The target is a PX domain-containing protein from Polyneoptera.

Target sequence: MTQIYIPRYRLADEPPGKPHYVYVVEVLEGGKHHRIERRYSAFHCLHRELRKCYSTPLFPPKRVRSCQPKVLERRRQSLEQYLQAMLRFGPSRAQVLAFLGVKKLKGSLE

Starting minibinder sequence: SKVIEMFKRLVEENYQELKAAVESGMPQEDLEHLLDDIVSDIYASFELLFRRNPGLKNAAQIAVEFEALMSKAQDRFEKAIN

Here is the predicted structure of the unmutated complex.
């Protein structure tokens, strides 16, 4: 059973790319942990694919007139809920697992 | 200030990118996300500047001016795509 959490965001400042924010995704599978980091636009790409096929939860709003920490925190919470819902929804599970970088074993539970 | 003038130029460069995307026929939903990415990346650059310059004089004043700049910039960006 795969579970995920998005405990925080952080500033990604590693060269050669320009600075940007990423959301830290903790992935729990079979008692093992791994971590991935994704920027907002990667989640949006996943959402675009999923909404072609399924009813999805509300994806975080395009724009918020708030201070930047509140924008990032609101997105963190909403992206976490979105990803958890689409991971638990059977038909989208494989696409979400691919987004999470989880290797799939043939014949494993999904 | 010199810092604020640098960010004014960055805002202008990103405004031109957004306008080019509009002119190329980018769908509205994609424009809205491009706008969000632009704003977020400018804020990330600003945070990095402060992180790399911990002794920056007038940091609080600069932050106030930056927020004013970004409020105006967001209005411009929204008008460009709507």
């Amino acid at each position: 059973m795969t579970q995920i959490y998005i405990p925080r965001y952080r500033l990604a400042d590693e060269p050669p790319g320009k600075p940007h924010y990423v959301y830290v995704v903790e992935v729990l599978e079979g008692g093992k942990h791994h971590r991935i980091e994704r920027r907002y636009s990667a989640f949006h790409c996943l959402h675009r694919e999923l909404r072609k096929c399924y009813s999805t939860p509300l994806f975080p709003p395009k724009r918020v007139r708030s201070c930047q920490p509140k924008v990032l925190e609101r997105r963190r919470q909403s992206l976490e809920q979105y990803l958890q819902a689409m991971l638990r929804f059977g038909p989208s599970r494989a696409q979400v697992l691919a987004f999470l970088g989880v290797k799939k074993l043939k014949g494993s539970l999904e | 200030s010199k810092v604020i003038e640098m960010f004014k130029r960055l805002v202008e460069e990103n405004y031109q990118e957004l306008k080019a995307a509009v002119e190329s026929g980018m769908p509205q939903e994609d424009l809205e996300h491009l706008l969000d990415d632009i704003v977020s990346d400018i804020y990330a650059s600003f945070e990095l500047l402060f992180r790399r310059n911990p002794g920056l004089k007038n940091a609080a004043q600069i932050a106030v001016e930056f927020e004013a700049l970004m409020s105006k910039a967001q209005d411009r960006f929204e008008k460009a795509i709507n």

All structures and effects of sequence changes described here are computed predictions, not measurements.

## Variant 1: E29W/A44F

Is E29W/A44F predicted to strengthen or weaken binding?

Prediction: Weaken it greatly.

In the starting design, our first reference, binder E29 hydrogen-bonds to target H44 and pairs with target R51, while binder A44 nestles against target P19, H20 and Y21. Bulky aromatics may disrupt either site, but the variant cannot be placed reliably. Neither replacement is kept.

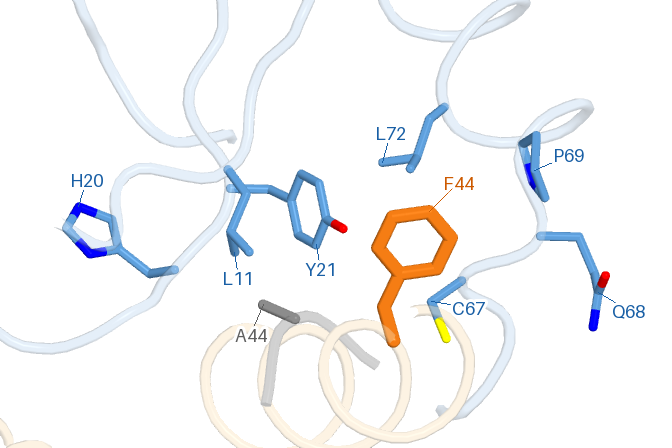
A44F near target H20, Y21 and Q68, with the old side chain gray, the new one orange and target residues blue. Dashes in these pictures mark polar contacts in a single prediction; the text counts only contacts that most of the models share.

## Variant 2: H33Y/R51H

Gain, loss or no change from H33Y/R51H?

Prediction: No real change.

Binder Y33 still lies against target Y40 and H44, without histidine's hydrogen bonds. Binder position 51 loses its hold on target L11. These lost contacts appear dispensable here, and the reference stays.

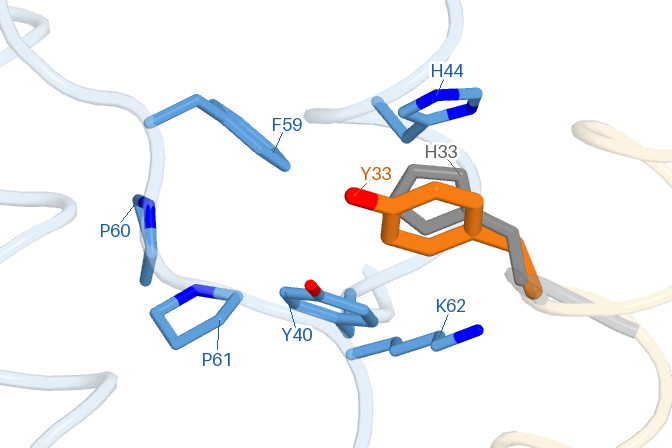
H33Y beside target Y40, H44 and K62.

## Variant 3: E29D

Could E29D boost predicted affinity?

Prediction: No, binding likely stays level.

The shorter acid still reaches target H44 and R51 and adds a salt bridge to target K62. An extra contact need not bring an advantage, and the reference keeps E29.

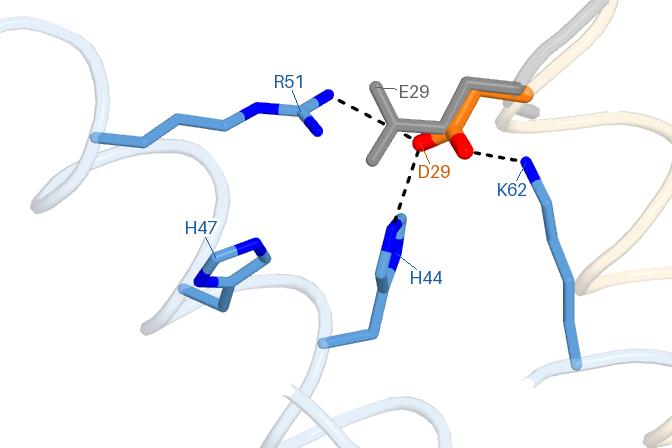
E29D among target H44, R51 and K62.

## Variant 4: L35E

Which direction does modelled binding move with L35E?

Prediction: Upward.

Neither side chain at this position in the binder's second helix touches the target steadily. Elsewhere, binder D36 gains a salt bridge to target R63, and binder Q74 a backbone hydrogen bond to target R65. Added negative charge may suit this basic surface, though any effect appears indirect. This variant becomes the reference.

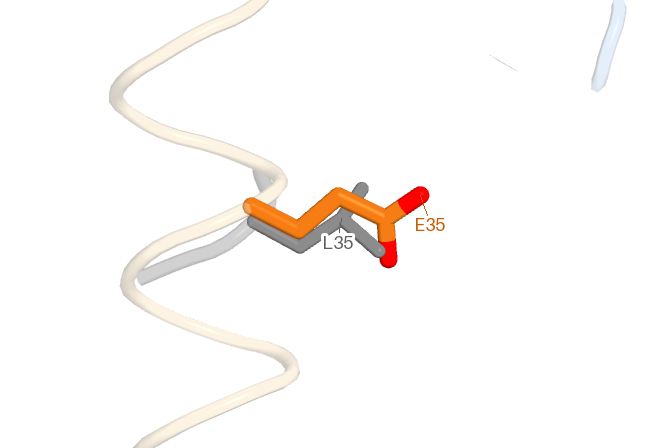
L35E, with no target residue close enough to draw.

## Variant 5: D30V/A44V

Which label fits D30V/A44V: beneficial, detrimental or neutral?

Prediction: Detrimental.

Binder V30 cannot keep the salt bridge to target R48, and binder V44 retains target P19 but loses H20 and Y21. The binder shifts, parting its E29 from target H44 and R51. Lost charge or a branched side chain in a snug site could be responsible. Both replacements are dropped.

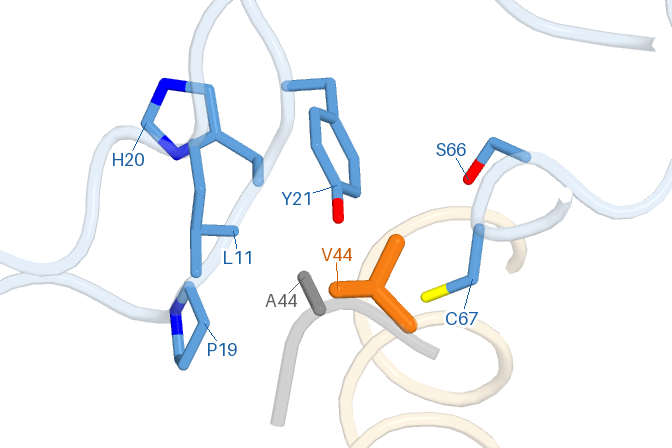
A44V near target P19, H20 and Y21.

## Variant 6: D37R/R51V

Is D37R/R51V expected to strengthen or weaken binding?

Prediction: Weaken it sharply.

In the reference, binder D37 pairs with target R39, and binder R51 rests on target L11. Reversing the charge at 37 plausibly creates repulsion, but the variant's placement is uncertain and the two effects cannot be separated. The reference stands.

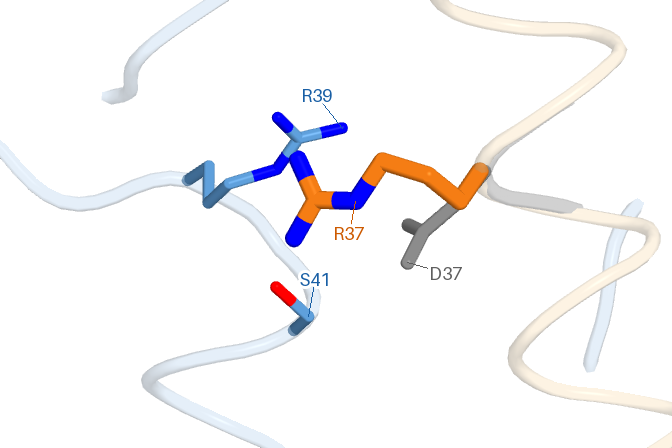
D37R laid onto the earlier design's pose, beside target R39 and S41.

## Variant 7: D36Y/E47M

Does D36Y/E47M bring a gain, a loss or no change?

Prediction: A large loss.

Binder D36 forms salt bridges with target R63 and R75, while binder E47 touches target L11 and hydrogen-bonds to Y21. The variant removes both acids and yields no dependable arrangement to show which matters more. It is set aside.

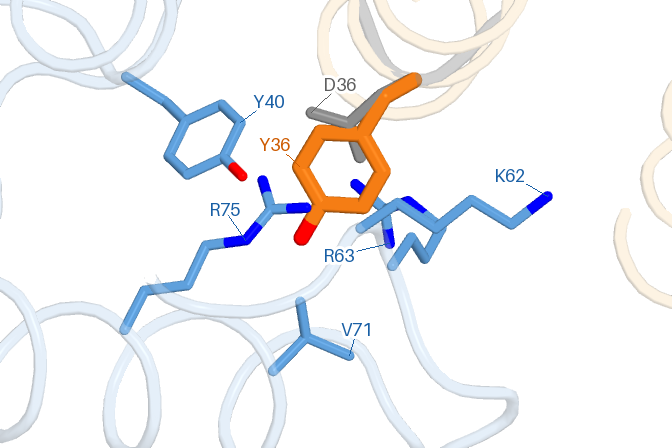
D36Y laid onto the earlier design's pose, near target Y40, R63 and R75.

## Variant 8: D36Y/R51V

Could D36Y/R51V raise computed affinity?

Prediction: No, it likely reduces binding greatly.

Binder Y36 lies against target Y40, K62 and R75 and hydrogen-bonds to R75, but the aspartate's salt bridges vanish. Binder V51 only grazes target L11. Tyrosine may be a poor trade for the acid, although neither replacement is tested alone. The reference is unchanged.

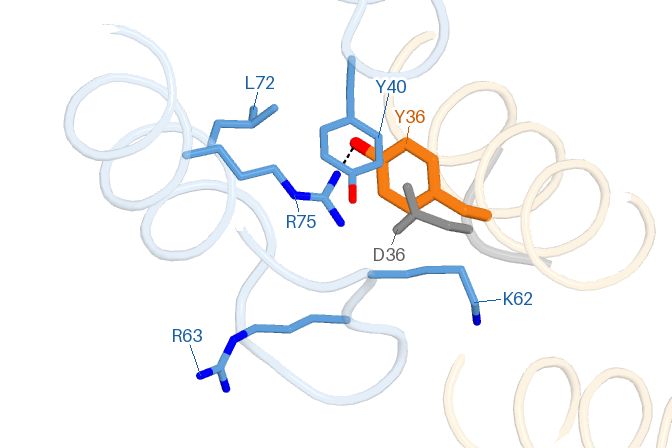
D36Y among target Y40, K62, R63 and R75.

## Variant 9: E29D

Which way does predicted binding move with E29D, now that the binder carries L35E?

Prediction: Nowhere; it stays about flat.

Aspartate keeps the hydrogen bond to target H44 but loses the packing there and the salt bridge to target R51. That bridge seems to contribute little. E29 remains.

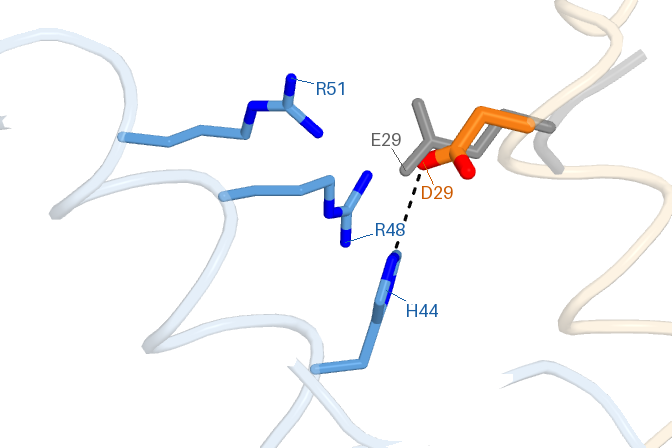
E29D near target H44, R48 and R51.

## Variant 10: V39I/A44M

Is V39I/A44M beneficial, detrimental or neutral?

Prediction: Detrimental.

Binder position 39 moves from target R63 to V64. Binder M44 keeps target Y21 and reaches L72, leaving P19 and H20. The binder shifts, breaking the bridge from its D36 to target R63. Extra bulk at 44 again accompanies a setback, suggesting limited room, though V39I may contribute. Neither is kept.

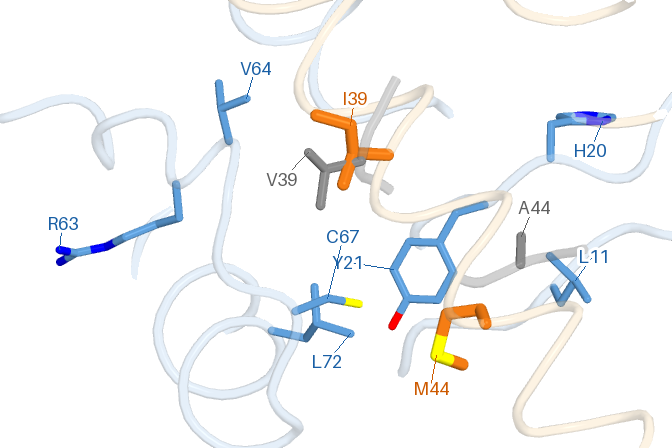
V39I and A44M near target Y21, R63, V64 and L72.

## Variant 11: D36V

Is D36V predicted to strengthen or weaken binding?

Prediction: Weaken it.

Valine keeps contact with target Y40 and adds K62, but gives up the salt bridges to R63 and R75. Binder E35 now pairs with target R63, apparently without making up the difference. The reference holds.

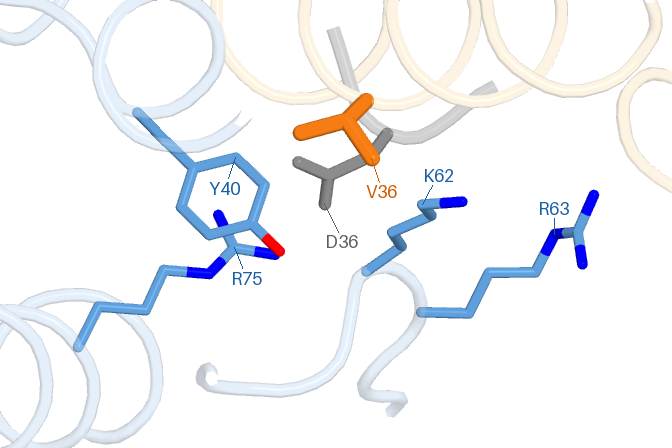
D36V beside target Y40, K62, R63 and R75.

## Variant 12: H33L/D36V

Gain, loss or no change from H33L/D36V?

Prediction: A large gain.

Binder H33 touches target S41 and H44 in the reference, whereas L33 touches H44 and K62. One helical turn away, binder V36 again gives up salt bridges and meets target Y40 and K62. Around them, binder E29 gains bridges to target R48 and K62, and binder E35 to target R63.

Since D36V alone is unfavorable, adding H33L makes the difference, though its effect without V36 is unknown. The pair plausibly forms a nonpolar patch against the target's rings and the hydrocarbon stem of K62. This variant becomes the reference.

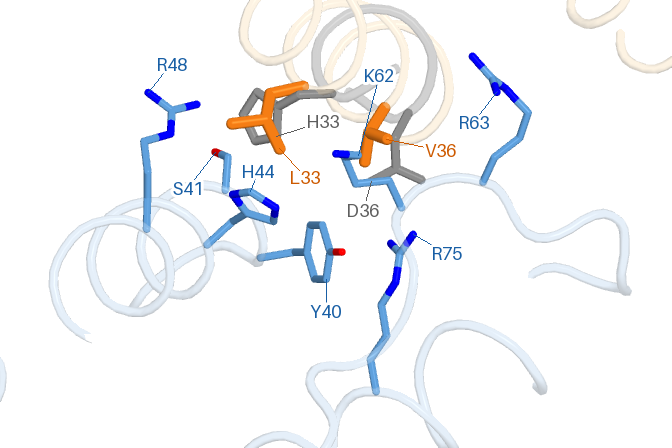
H33L and D36V near target Y40, H44 and K62.

## Variant 13: E47R/N82S

Could E47R/N82S improve modelled affinity?

Prediction: No, binding likely stays level.

Binder R47 loses glutamate's hydrogen bond to target Y21 and only brushes L11, Y21 and P69. At the binder's end, S82 loses a faint contact with target R63. New contacts from binder Y43 and E67 to target S66 may compensate. Neither replacement is adopted.

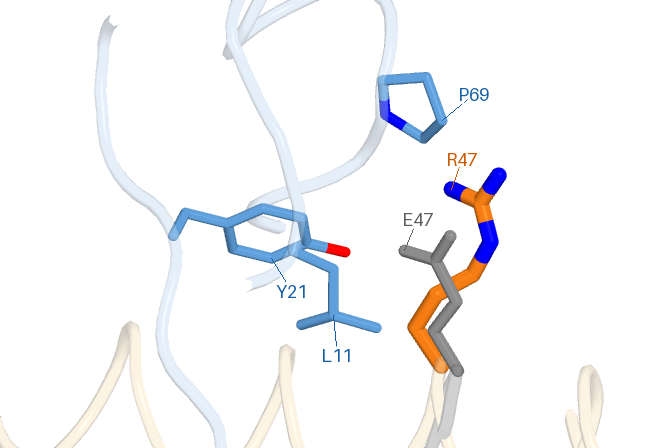
E47R near target L11, Y21 and P69.

## Variant 14: E35L/D41E

Which direction does computed binding take with E35L/D41E?

Prediction: It stays roughly flat.

Restoring binder L35 removes a bridge to target R63, but binder E32 picks up that partner. The longer binder E41 keeps target R39 and also pairs with K18. These gains may explain why undoing L35E is tolerated here. The reference retains E35 and D41.

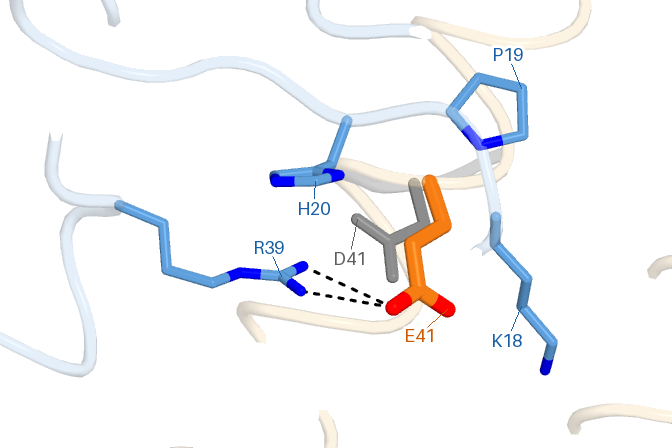
D41E beside target K18 and R39.

## Variant 15: L33I/L48V

Would you label L33I/L48V beneficial, detrimental or neutral?

Prediction: Neutral.

Binder I33 preserves contact with target H44 and K62 and adds S41. Binder V48 still meets target L11, D13 and P19. Both sites seem to accept a similar aliphatic side chain, and the reference keeps its leucines.

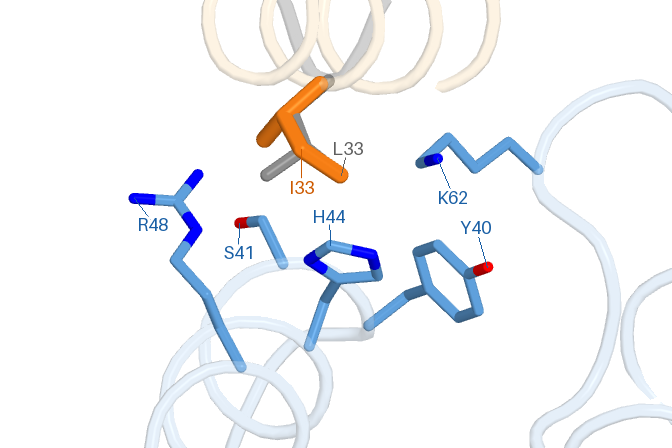
L33I among target S41, H44 and K62.

## Variant 16: A44G/R51H

Is A44G/R51H expected to strengthen or weaken binding?

Prediction: Weaken it.

Without alanine's methyl group, binder position 44 loses target H20 and only skims L11, P19 and Y21. Glycine can also destabilize a helix. Binder H51 has little contact with target L11, but its tolerance in variant 2 suggests, without proving, that glycine is the larger problem. Both are dropped.

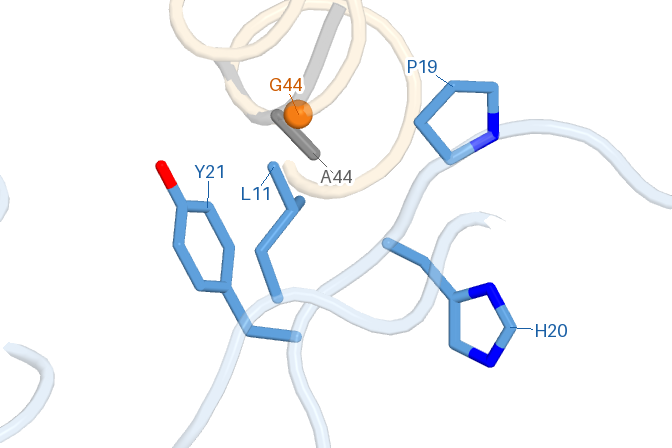
A44G near target L11, P19, H20 and Y21.

## What the target wants

The best design is variant 12, which carries H33L/L35E/D36V and is predicted to bind far better than the start.

Final sequence: SKVIEMFKRLVEENYQELKAAVESGMPQEDLELLEVDIVSDIYASFELLFRRNPGLKNAAQIAVEFEALMSKAQDRFEKAIN

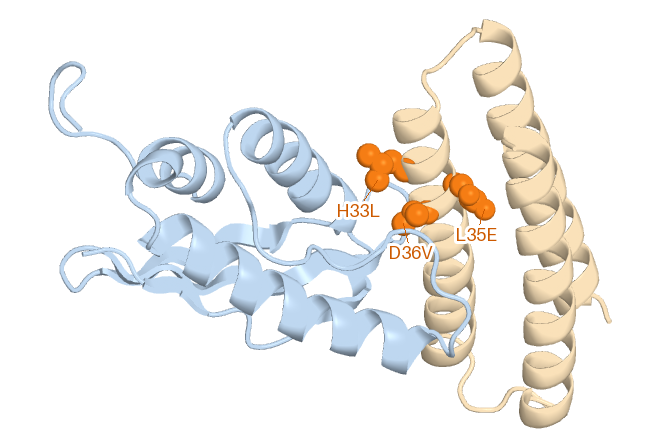
The final complex, with the target pale blue, the binder pale orange and the side chains from H33L/L35E/D36V as orange spheres.

The predictions favor aliphatic side chains at both 33 and 36 on the binder's second helix, facing target Y40, H44 and K62: leucine or isoleucine at 33, with valine at 36. Further along, they favor alanine at binder 44 against target P19, H20 and Y21, and accept leucine or valine at binder 48.

Acids surround these patches in the modelled complex. Binder E29, D30, E32 and E35 meet the basic group of target R48, R51, K62 and R63, and binder D37 and D41 meet target R39. On the third helix, binder D75 and E78 pair with target R65, though neither is varied. Some individual bridges appear interchangeable.

The predictions disfavor valine at binder 36 while histidine remains at 33. They also count against larger residues or glycine at 44, tyrosine at 36 and arginine at 37, although each of those is seen only alongside another replacement.